The target was a MOSC domain-containing protein from Sphingomonadales, possibly a single domain of it.

Target sequence: MEATVIALASDAIHRVSKIRRDSLRLIAGLGVEADAHAGLTMQHRSRWVKQRTVPNLRQVHLIHGELFEDLAGKGFDVAPAVMGENVTTRGIDLLNLSQGARLRLGGALIEITGLRNPCFKLNQIAPGLMEAVLEKGPGKTLNRKAGIMAIVIESGEVAVGDSITLESTPAIRVPLKPV

Starting antibody Fv, numbered sequentially along its heavy chain (HC) and light chain (LC): VH: QVQLTESGPGLVAPSQSLSITCTVSGFSLTKWQVHWVRQPPGKGLEWLVVILADGSTTYNSALKSRLSISKDNSKSQVFLKMNSLQTDDTAMYYCARLSPDRYWGQGTTLTVSS VL: DIELTQSPATLSVTPGDSVSLSCRASQSVNILLHWYQQKSHESPRLLIKYATERVSGIPSRFSGSGSGTDFTLSINSVETEDFGMYFCQQSFIQPVTFGGGTKLEIK

Structure prediction before any mutation:
């Protein structure tokens, strides 16, 4: 199966789920046009750090659509855009991409920055959902399964059904970490 | 093509037990849940039970003492059993996959009558 | 368990009328609310999933709105084939529950 975009979503307001769209405009350096999370910078929200501005490494959120089938088997009814992702994919192993890998999504180019760190608001979608996308690994490690984050390198339009191609990846793979 | 097909006895006497089978195709029971839902004639839909991919189950609490569900992953079959049937158990019985997409079988009619 | 209350129980209309059917949940179900049509002797037919998303093949005269506890199915310009029962269903938490239904009938 070739890698494809199976769903797209954006929302002008900050909320857990997003509104499904037939297409999105990605803007280099900013993210998804008219999305509440678009911007060059973002606020650090840790209670141990006073409010400060950092580069926005979370311009585009992607989830592999195969996750929803796994969640359905565990009794969770979750569909594309419900967990707040902008792009839902099929046929590409997003969680195993290297930090710094670049994907072509239709007319746009993005660069992978890290893992989406699941938050408590996922449990507003369904009780226990945050825990279902945070699996314990060996020792104290956590396997974060709620997708990946990226920045926009080249502006362009993305439509449902567009191909996804891995255009470049670092010579030495860098495993994804929460960003 | 996702498909669910129910088969059952059709007519059963009161106090007997129901056993109906849902045969699925187009998906694996090791990855997907299956629900049972019934509908008495002229009435609404009543959810009965779900069996999850790992085999864990949740039952309708009002019917829990009379219901059991099991499956055979290799045969792609889900089995519903209901004990101590009464005439008000007369209904159409559906199996369904209810997330993320919704697929319903055509249903099988159970009549509980002497 | 989450109780879904549908109103009205019966809605009598003339073809060409526009109608709204209500479904109210006893607690928030976010957008995990779905609408079915059921005609006599048929399996339920999914119309709207996740509150607002019309299923492929469903006529555009059907639309859904709402979130949280209050949901609406709208039918613009009812056609003769639309008469039948309409159910809402929540998938927010097990057990899955259904509303009691609204009967759409010809006046």
């Amino acid at each position: 199966m070739e890698a494809t975009v199976i769903a797209l979503a954006s929302d002008a307001i900050h909320r857990v789920s997003k509104i499904r769209r037939d297409s999105l405009r990605l803007i280099a350096g900013l993210g998804v046009e008219a999305d509440a999370h678009a911007g060059l910078t973002m606020q650090h929200r840790s209670r141990w750090v006073k409010q400060r501005t950092v580069p926005n490494l979370r311009q585009v959120h992607l989830i592999h659509g195969e996750l929803f089938e796994d969640l359905a088997g565990k009794g969770f009814d979750v569909a594309p855009a419900v967990m707040g992702e902008n792009v839902t994919t099929r046929g590409i192993d997003l969680l195993n991409l290297s930090q710094g890998a670049r994907l072509r999504l239709g007319g746009a180019l993005i660069e992978i920055t890290g893992l989406r760190n699941p938050c408590f608001k996922l449990n507003q979608i369904a009780p226990g959902l945050m825990e279902a996308v945070l699996e314990k690994g060996p020792g104290k490690t956590l396997n974060r399964k709620a997708g990946i984050m990226a920045i926009v390198i080249e502006s362009g339009e993305v439509a449902v059904g567009d191909s996804i191609t891995l255009e470049s990846t670092p010579a030495i793979r860098v495993p994804l970490k929460p960003v | 093509q996702v498909q669910l097909t129910e088969s059952g006895p059709g007519l059963v006497a009161p106090s007997q037990s129901l056993s109906i089978t849902c045969t699925v195709s187009g998906f694996s029971l090791t990855k997907w849940q299956v629900h049972w839902v019934r509908q008495p004639p002229g009435k609404g839909l009543e959810w009965l039970v779900v069996i999850l991919a790992d085999g864990s189950t949740t039952y309708n609490s009002a019917l829990k003492s009379r219901l059991s569900i099991s499956k055979d992953n290799s045969k792609s079959q889900v089995f519903l059993k209901m004990n101590s049937l009464q005439t008000d158990d007369t209904a159409m019985y559906y199996c369904a996959r209810l997330s993320p997409d919704r697929y319903w079988g055509q249903g099988t009619t159970l009549t509980v009558s002497s | 368990d989450i109780e879904l209350t549908q109103s009205p129980a019966t809605l009598s209309v003339t073809p060409g009328d526009s109608v709204s059917l209500s479904c109210r949940a006893s607690q928030s179900v976010n957008i995990l609310l779905h609408w079915y049509q059921q005609k006599s002797h048929e399996s339920p037919r999914l119309l709207i999933k996740y509150a607002t998303e019309r299923v492929s093949g469903i006529p555009s005269r059907f639309s859904g709105s709402g979130s949280g506890t209050d949901f609406t199915l709208s039918i613009n310009s009812v056609e003769t084939e639309d008469f039948g029962m309409y159910f809402c269903q929540q998938s927010f938490i097990q057990p899955v529950t259904f509303g009691g239904g609204t009967k759409l009938e010809i006046k």

All structures and binding effects are model predictions, and experiments might show something different.

Carrying HC Leu98 to Thr, HC Arg102 to Ile and LC Asn30 to Pro, the first candidate was predicted to bind far more weakly than the starting design, the initial baseline. It could not be placed reliably on the target. Isoleucine cannot reproduce the HC Arg102 salt bridge to target Asp77, nor proline the LC Asn30 hydrogen bond to the backbone of target Gln124. Either loss may have contributed.

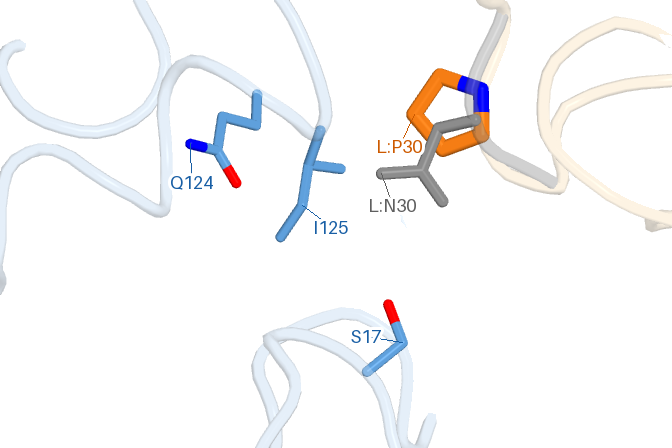
LC Asn30 to Pro is overlaid on the baseline pose near target Ser17, Gln124 and Ile125, with the old side chain gray, the new one orange and the target blue. Dashes in these pictures mark polar contacts in a single prediction; only those that persist from model to model count as bonds in the text.

Together, HC Lys31 to Arg, LC Asn30 to Ser and LC Glu53 to Phe did not appreciably alter predicted binding. In CDR-H1, the arginine formed salt bridges with target Glu69 and Asp70, which the lysine had only grazed. However, LC Phe53 traded a salt bridge with target Arg20 for packing, LC Ser30 lost the bond to target Gln124, and LC Leu32 stopped packing against target Ile125. Gains and losses may have cancelled.

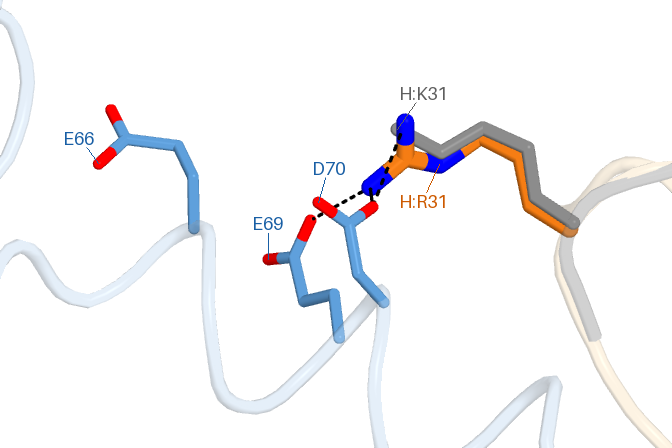
HC Lys31 to Arg is shown with target Glu66, Glu69 and Asp70.

With HC Ser99 to Tyr and LC Ser91 to Ile, the modelled grip loosened sharply, and no dependable pose emerged. These serines, in CDR-H3 and CDR-L3, had both lain against target Asp77, with LC Ser91 also hydrogen bonding to it. Larger replacements plausibly crowded the aspartate.

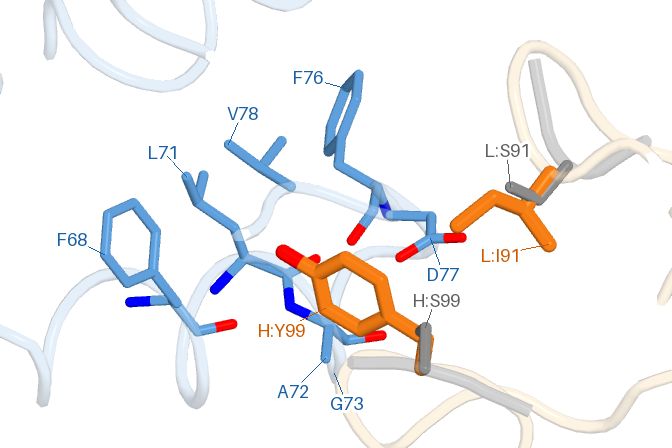
HC Ser99 to Tyr and LC Ser91 to Ile are overlaid on the baseline pose around target Ala72, Phe76 and Asp77.

Carrying HC Pro100 to Asp, the binder was predicted to be about as strong as the baseline. The proline had brushed target Ala72, Asp77 and Val78, whereas the aspartate brushed only Asp77. HC Lys31 gained a main-chain hydrogen bond with target Gly73, while HC Ser99 lost its packing against target Asp77. The proline thus appeared dispensable, but an acid offered no net benefit.

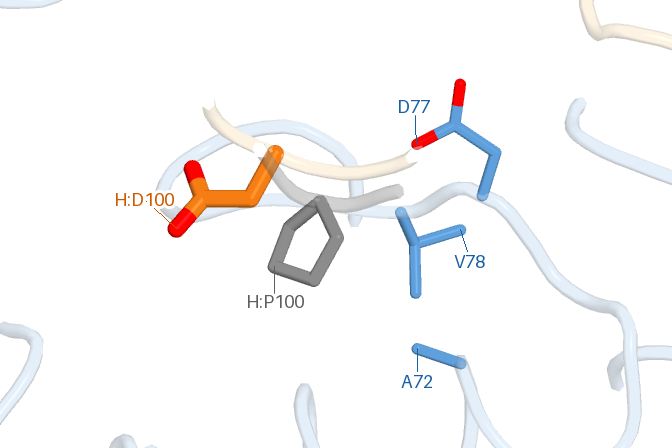
HC Pro100 to Asp is shown with target Ala72, Asp77 and Val78.

The combination of HC Ser99 to Asn, HC Arg102 to Thr and LC Gln94 to Arg reduced predicted binding. HC Asn99 preserved the packing against target Asp77, and LC Arg94 turned a glancing contact with target Gly75 into a hydrogen bond to its backbone. HC Thr102, probably too short to reach, made no stable contact. The missing salt bridge to target Asp77 may have outweighed the new bond.

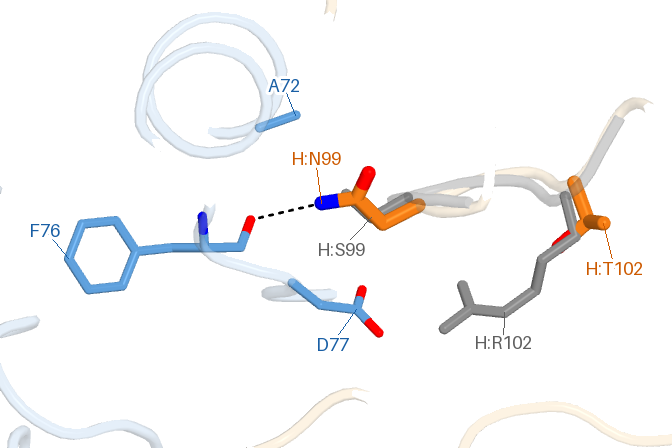
HC Ser99 to Asn and HC Arg102 to Thr are shown with target Ala72, Phe76 and Asp77.

The computed grip of the variant with LC Ile31 to Arg and LC Ser91 to Ala neither tightened nor loosened noticeably. In CDR-L1, the isoleucine had skimmed target Ser17 and Val82, while the arginine hydrogen bonded to the backbone of target Lys18. LC Ala91 still packed against target Asp77 without the serine's hydrogen bond, suggesting that this bond was either expendable or compensated for.

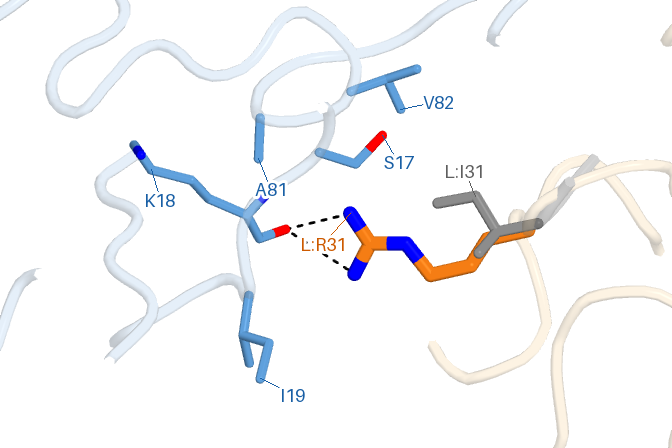
LC Ile31 to Arg is shown with target Ser17, Lys18 and Val82.

Carrying HC Leu98 to Ile and HC Ser99 to Asp, the next candidate was predicted to be a much weaker binder, and its position on the target was uncertain. Both original residues had bordered target Asp77. A new carboxylate there would be expected to repel it, although the branched isoleucine may also have disturbed CDR-H3.

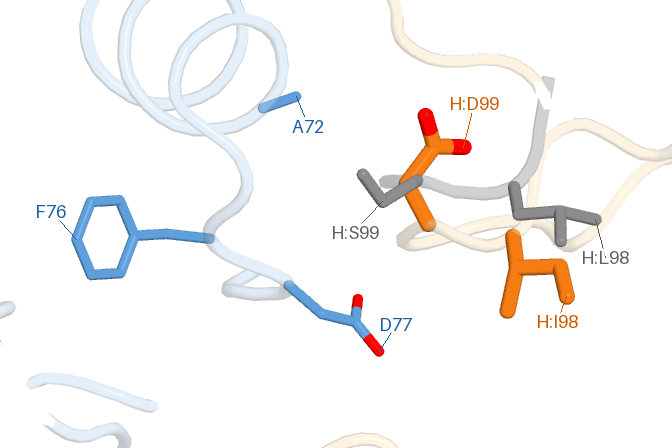
HC Ser99 to Asp and HC Leu98 to Ile are shown with target Ala72, Phe76 and Asp77.

Introduced together, HC Leu98 to Arg, HC Ser99 to Asn and LC Gln94 to Arg lowered predicted binding. HC Asn99 added packing against target Ala72 and hydrogen bonds to target Asp77 and the Phe76 backbone, and LC Leu32 gained packing against target Asp77. Like the residues they replaced, both arginines made only marginal contact, and HC Arg98 formed no salt bridge. These contacts did not explain the decline.

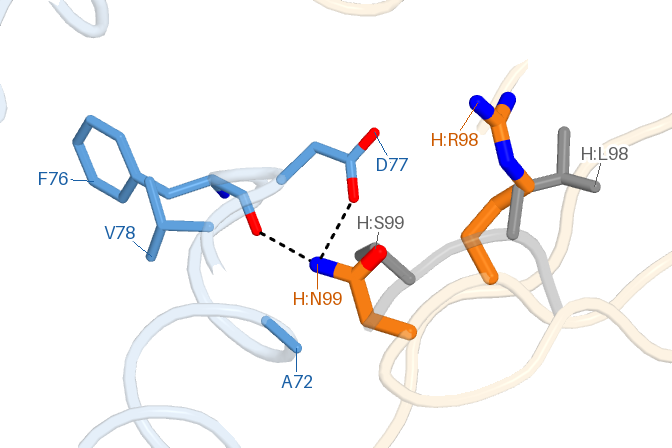
HC Ser99 to Asn and HC Leu98 to Arg are shown with target Ala72, Phe76, Asp77 and Val78.

With HC Arg102 to His, LC Ile31 to Phe and LC Gln94 to Thr, the predicted grip loosened greatly, leaving no trustworthy pose. Histidine, shorter and mostly uncharged, was unlikely to sustain the salt bridge to target Asp77, and phenylalanine may have been awkward beside target Ser17 and Val82. The individual effects could not be separated.

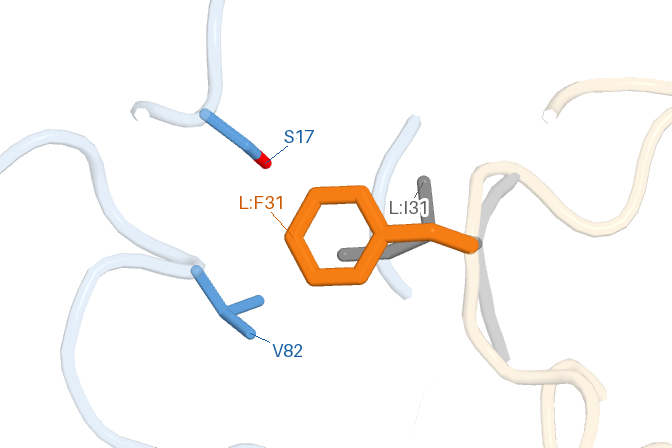
LC Ile31 to Phe is shown with target Ser17 and Val82.

Carrying HC Arg102 to Tyr, LC Ser91 to Gly and LC Phe92 to Ser, the binder was predicted to be far stronger, and it became the baseline. HC Tyr102 replaced the salt bridge to target Asp77 with a hydrogen bond, while LC Gly91 gave up its hydrogen bond and retained only slight contact. LC Ser92 exchanged packing across target Ile125, Ala126 and Pro127 for a hydrogen bond to the Ile125 backbone. New packing joined HC Pro100 to target Ala79, LC Ile31 to target Ser17 and LC Leu32 to target Asp77. The smaller CDR-L3 residues may have let the antibody settle closer, though no mutation could be credited alone. A positive charge at HC 102 was evidently not essential.

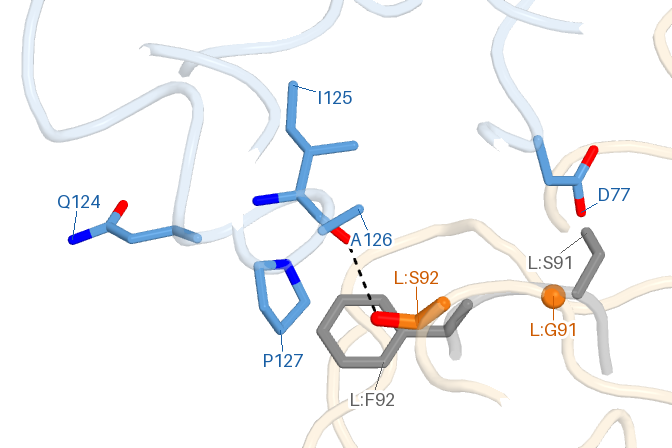
LC Phe92 to Ser and LC Ser91 to Gly are shown with target Asp77, Ile125, Ala126 and Pro127.

In this background, HC Leu52 to Ile, HC Ser99 to Arg and LC Leu32 to Phe severely reduced predicted binding, and the model found no reliable arrangement. HC Leu52 had rested against target Lys74 and Gly75, while HC Ser99 and LC Leu32 had both packed against target Asp77, the serine also hydrogen bonding to it. Although arginine complements an acid, it and the phenylalanine may have been too bulky here.

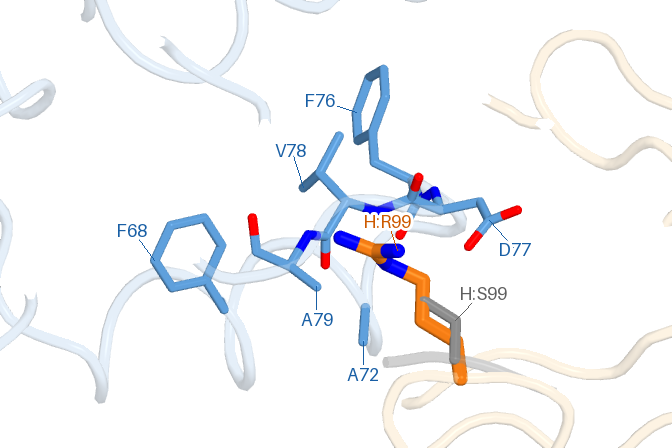
HC Ser99 to Arg is overlaid on the baseline pose near target Ala72, Phe76, Asp77 and Val78.

With LC Asn30 to Ser alone, the modelled grip tightened, and the mutation was carried forward. Both residues packed against target Ile125, so the contacts offered no clear explanation. The same mutation had been part of a neutral candidate earlier, suggesting that its benefit depended on the background or had been masked by accompanying mutations.

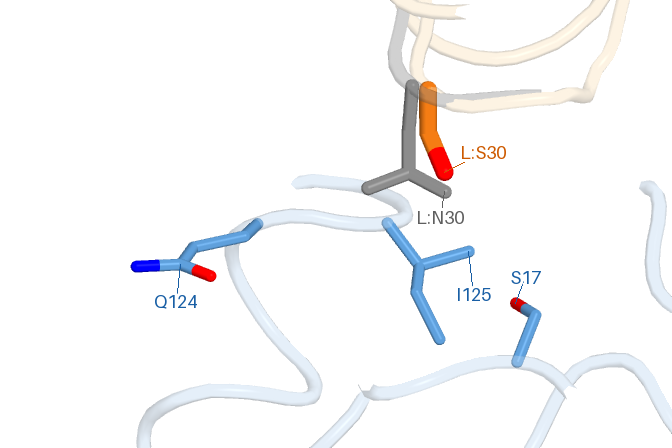
LC Asn30 to Ser is shown with target Ser17, Gln124 and Ile125.

Carrying HC Pro100 to Ile and LC Ile31 to Val, the binder was predicted to be stronger than the baseline, which it replaced. HC Ile100 kept the proline's contact with target Ala79 and extended to helical Phe68 and Glu69. LC Val31 held on to target Ser17 and added Val82. HC Tyr102 gained packing against target Asp77, while HC Ser99 lost its packing and hydrogen bond there. Better nonpolar fit at either mutated position could account for the gain, consistent with aspartate having brought none at HC 100.

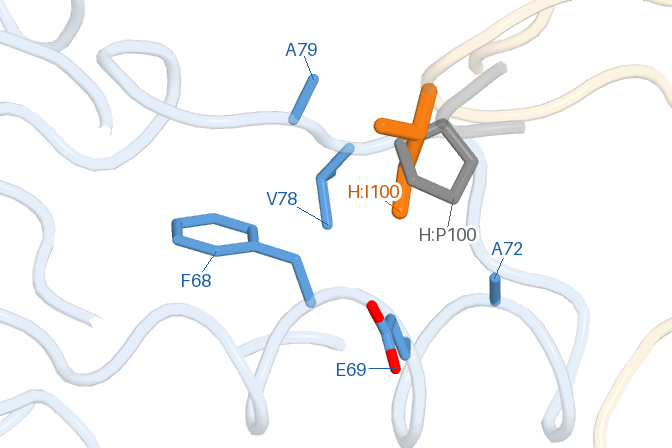
HC Pro100 to Ile is shown with target Phe68, Glu69 and Ala79.

Pairing HC Leu98 to Asn with LC Gln89 to Gly reduced predicted binding. HC 98 remained in marginal contact with target Asp77, LC 89 had no lasting target contact before or after, and HC Gln33 gained packing against target Gly75. Since the contacts did not account for the loss, the original residues may have supported the binding loops from within.

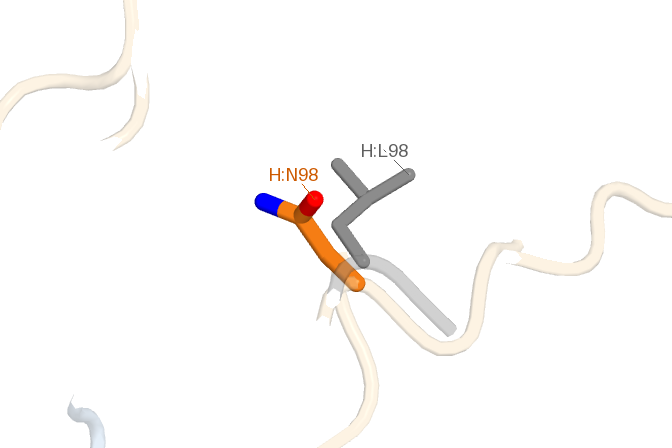
HC Leu98 to Asn is shown, with no target residue close enough to be drawn.

The predicted grip of the variant with LC Glu53 to Ser and LC Ser92 to Tyr was essentially unchanged, and the baseline was kept. LC Ser53 lost the salt bridge to target Arg20. LC Tyr92 packed across target Ile125, Ala126 and Pro127 instead of bonding to the Ile125 backbone, which LC Ser30 now did. LC Leu32 shifted from target Val82 and Ile125 to Val78. This edge of the site seemed to accept either aromatic packing or a small polar residue.

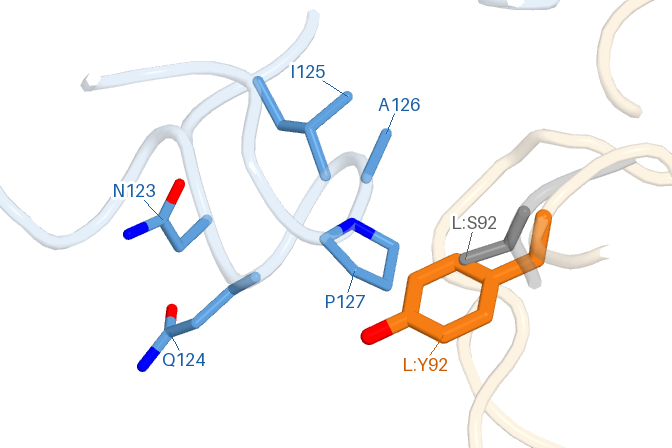
LC Ser92 to Tyr is shown with target Ile125, Ala126 and Pro127.

The best design combined HC Pro100 to Ile and Arg102 to Tyr with LC Asn30 to Ser, Ile31 to Val, Ser91 to Gly and Phe92 to Ser. Its interface was modelled confidently, and it was predicted to bind far better than the starting design.

Final sequence: VH: QVQLTESGPGLVAPSQSLSITCTVSGFSLTKWQVHWVRQPPGKGLEWLVVILADGSTTYNSALKSRLSISKDNSKSQVFLKMNSLQTDDTAMYYCARLSIDYYWGQGTTLTVSS VL: DIELTQSPATLSVTPGDSVSLSCRASQSVSVLLHWYQQKSHESPRLLIKYATERVSGIPSRFSGSGSGTDFTLSINSVETEDFGMYFCQQGSIQPVTFGGGTKLEIK

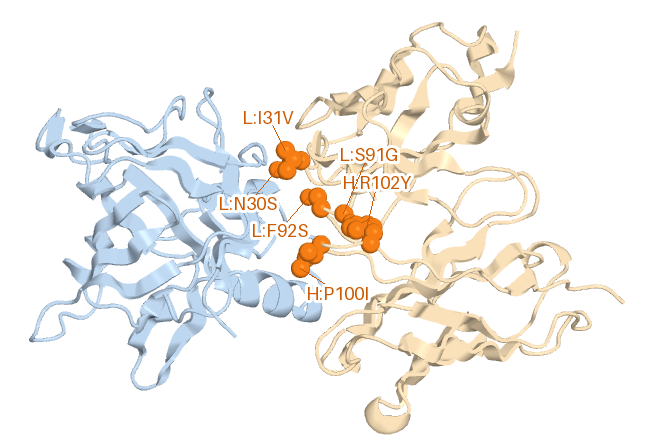
The final complex is shown with the target pale blue, the binder pale orange and the mutated side chains as orange spheres.

Overall, the predictions favored surrounding target Asp77 with hydrogen-bond donors (HC Tyr102, LC His34 and LC Tyr50), alongside small residues at LC 91 and HC 99, where serine bonded to the target Phe76 backbone. They favored nonpolar packing on either side: HC Trp32, Leu52, Ala53 and Ile100 along target Phe68 to Gly75, and LC Val31, Leu32 and Ile93 against target Val82, Ile125 and Pro127. Serine was preferred at LC 30, while LC 53 and LC 92 appeared more permissive.

The predictions argued against bulk or negative charge beside target Asp77, and against Ile, Thr or His at HC 102. Every candidate that replaced HC Leu98 or HC Ser99 also fared worse, although always with other mutations present. Added polar bonds did not reliably improve predicted binding, and close fit around target Asp77 appeared to matter more.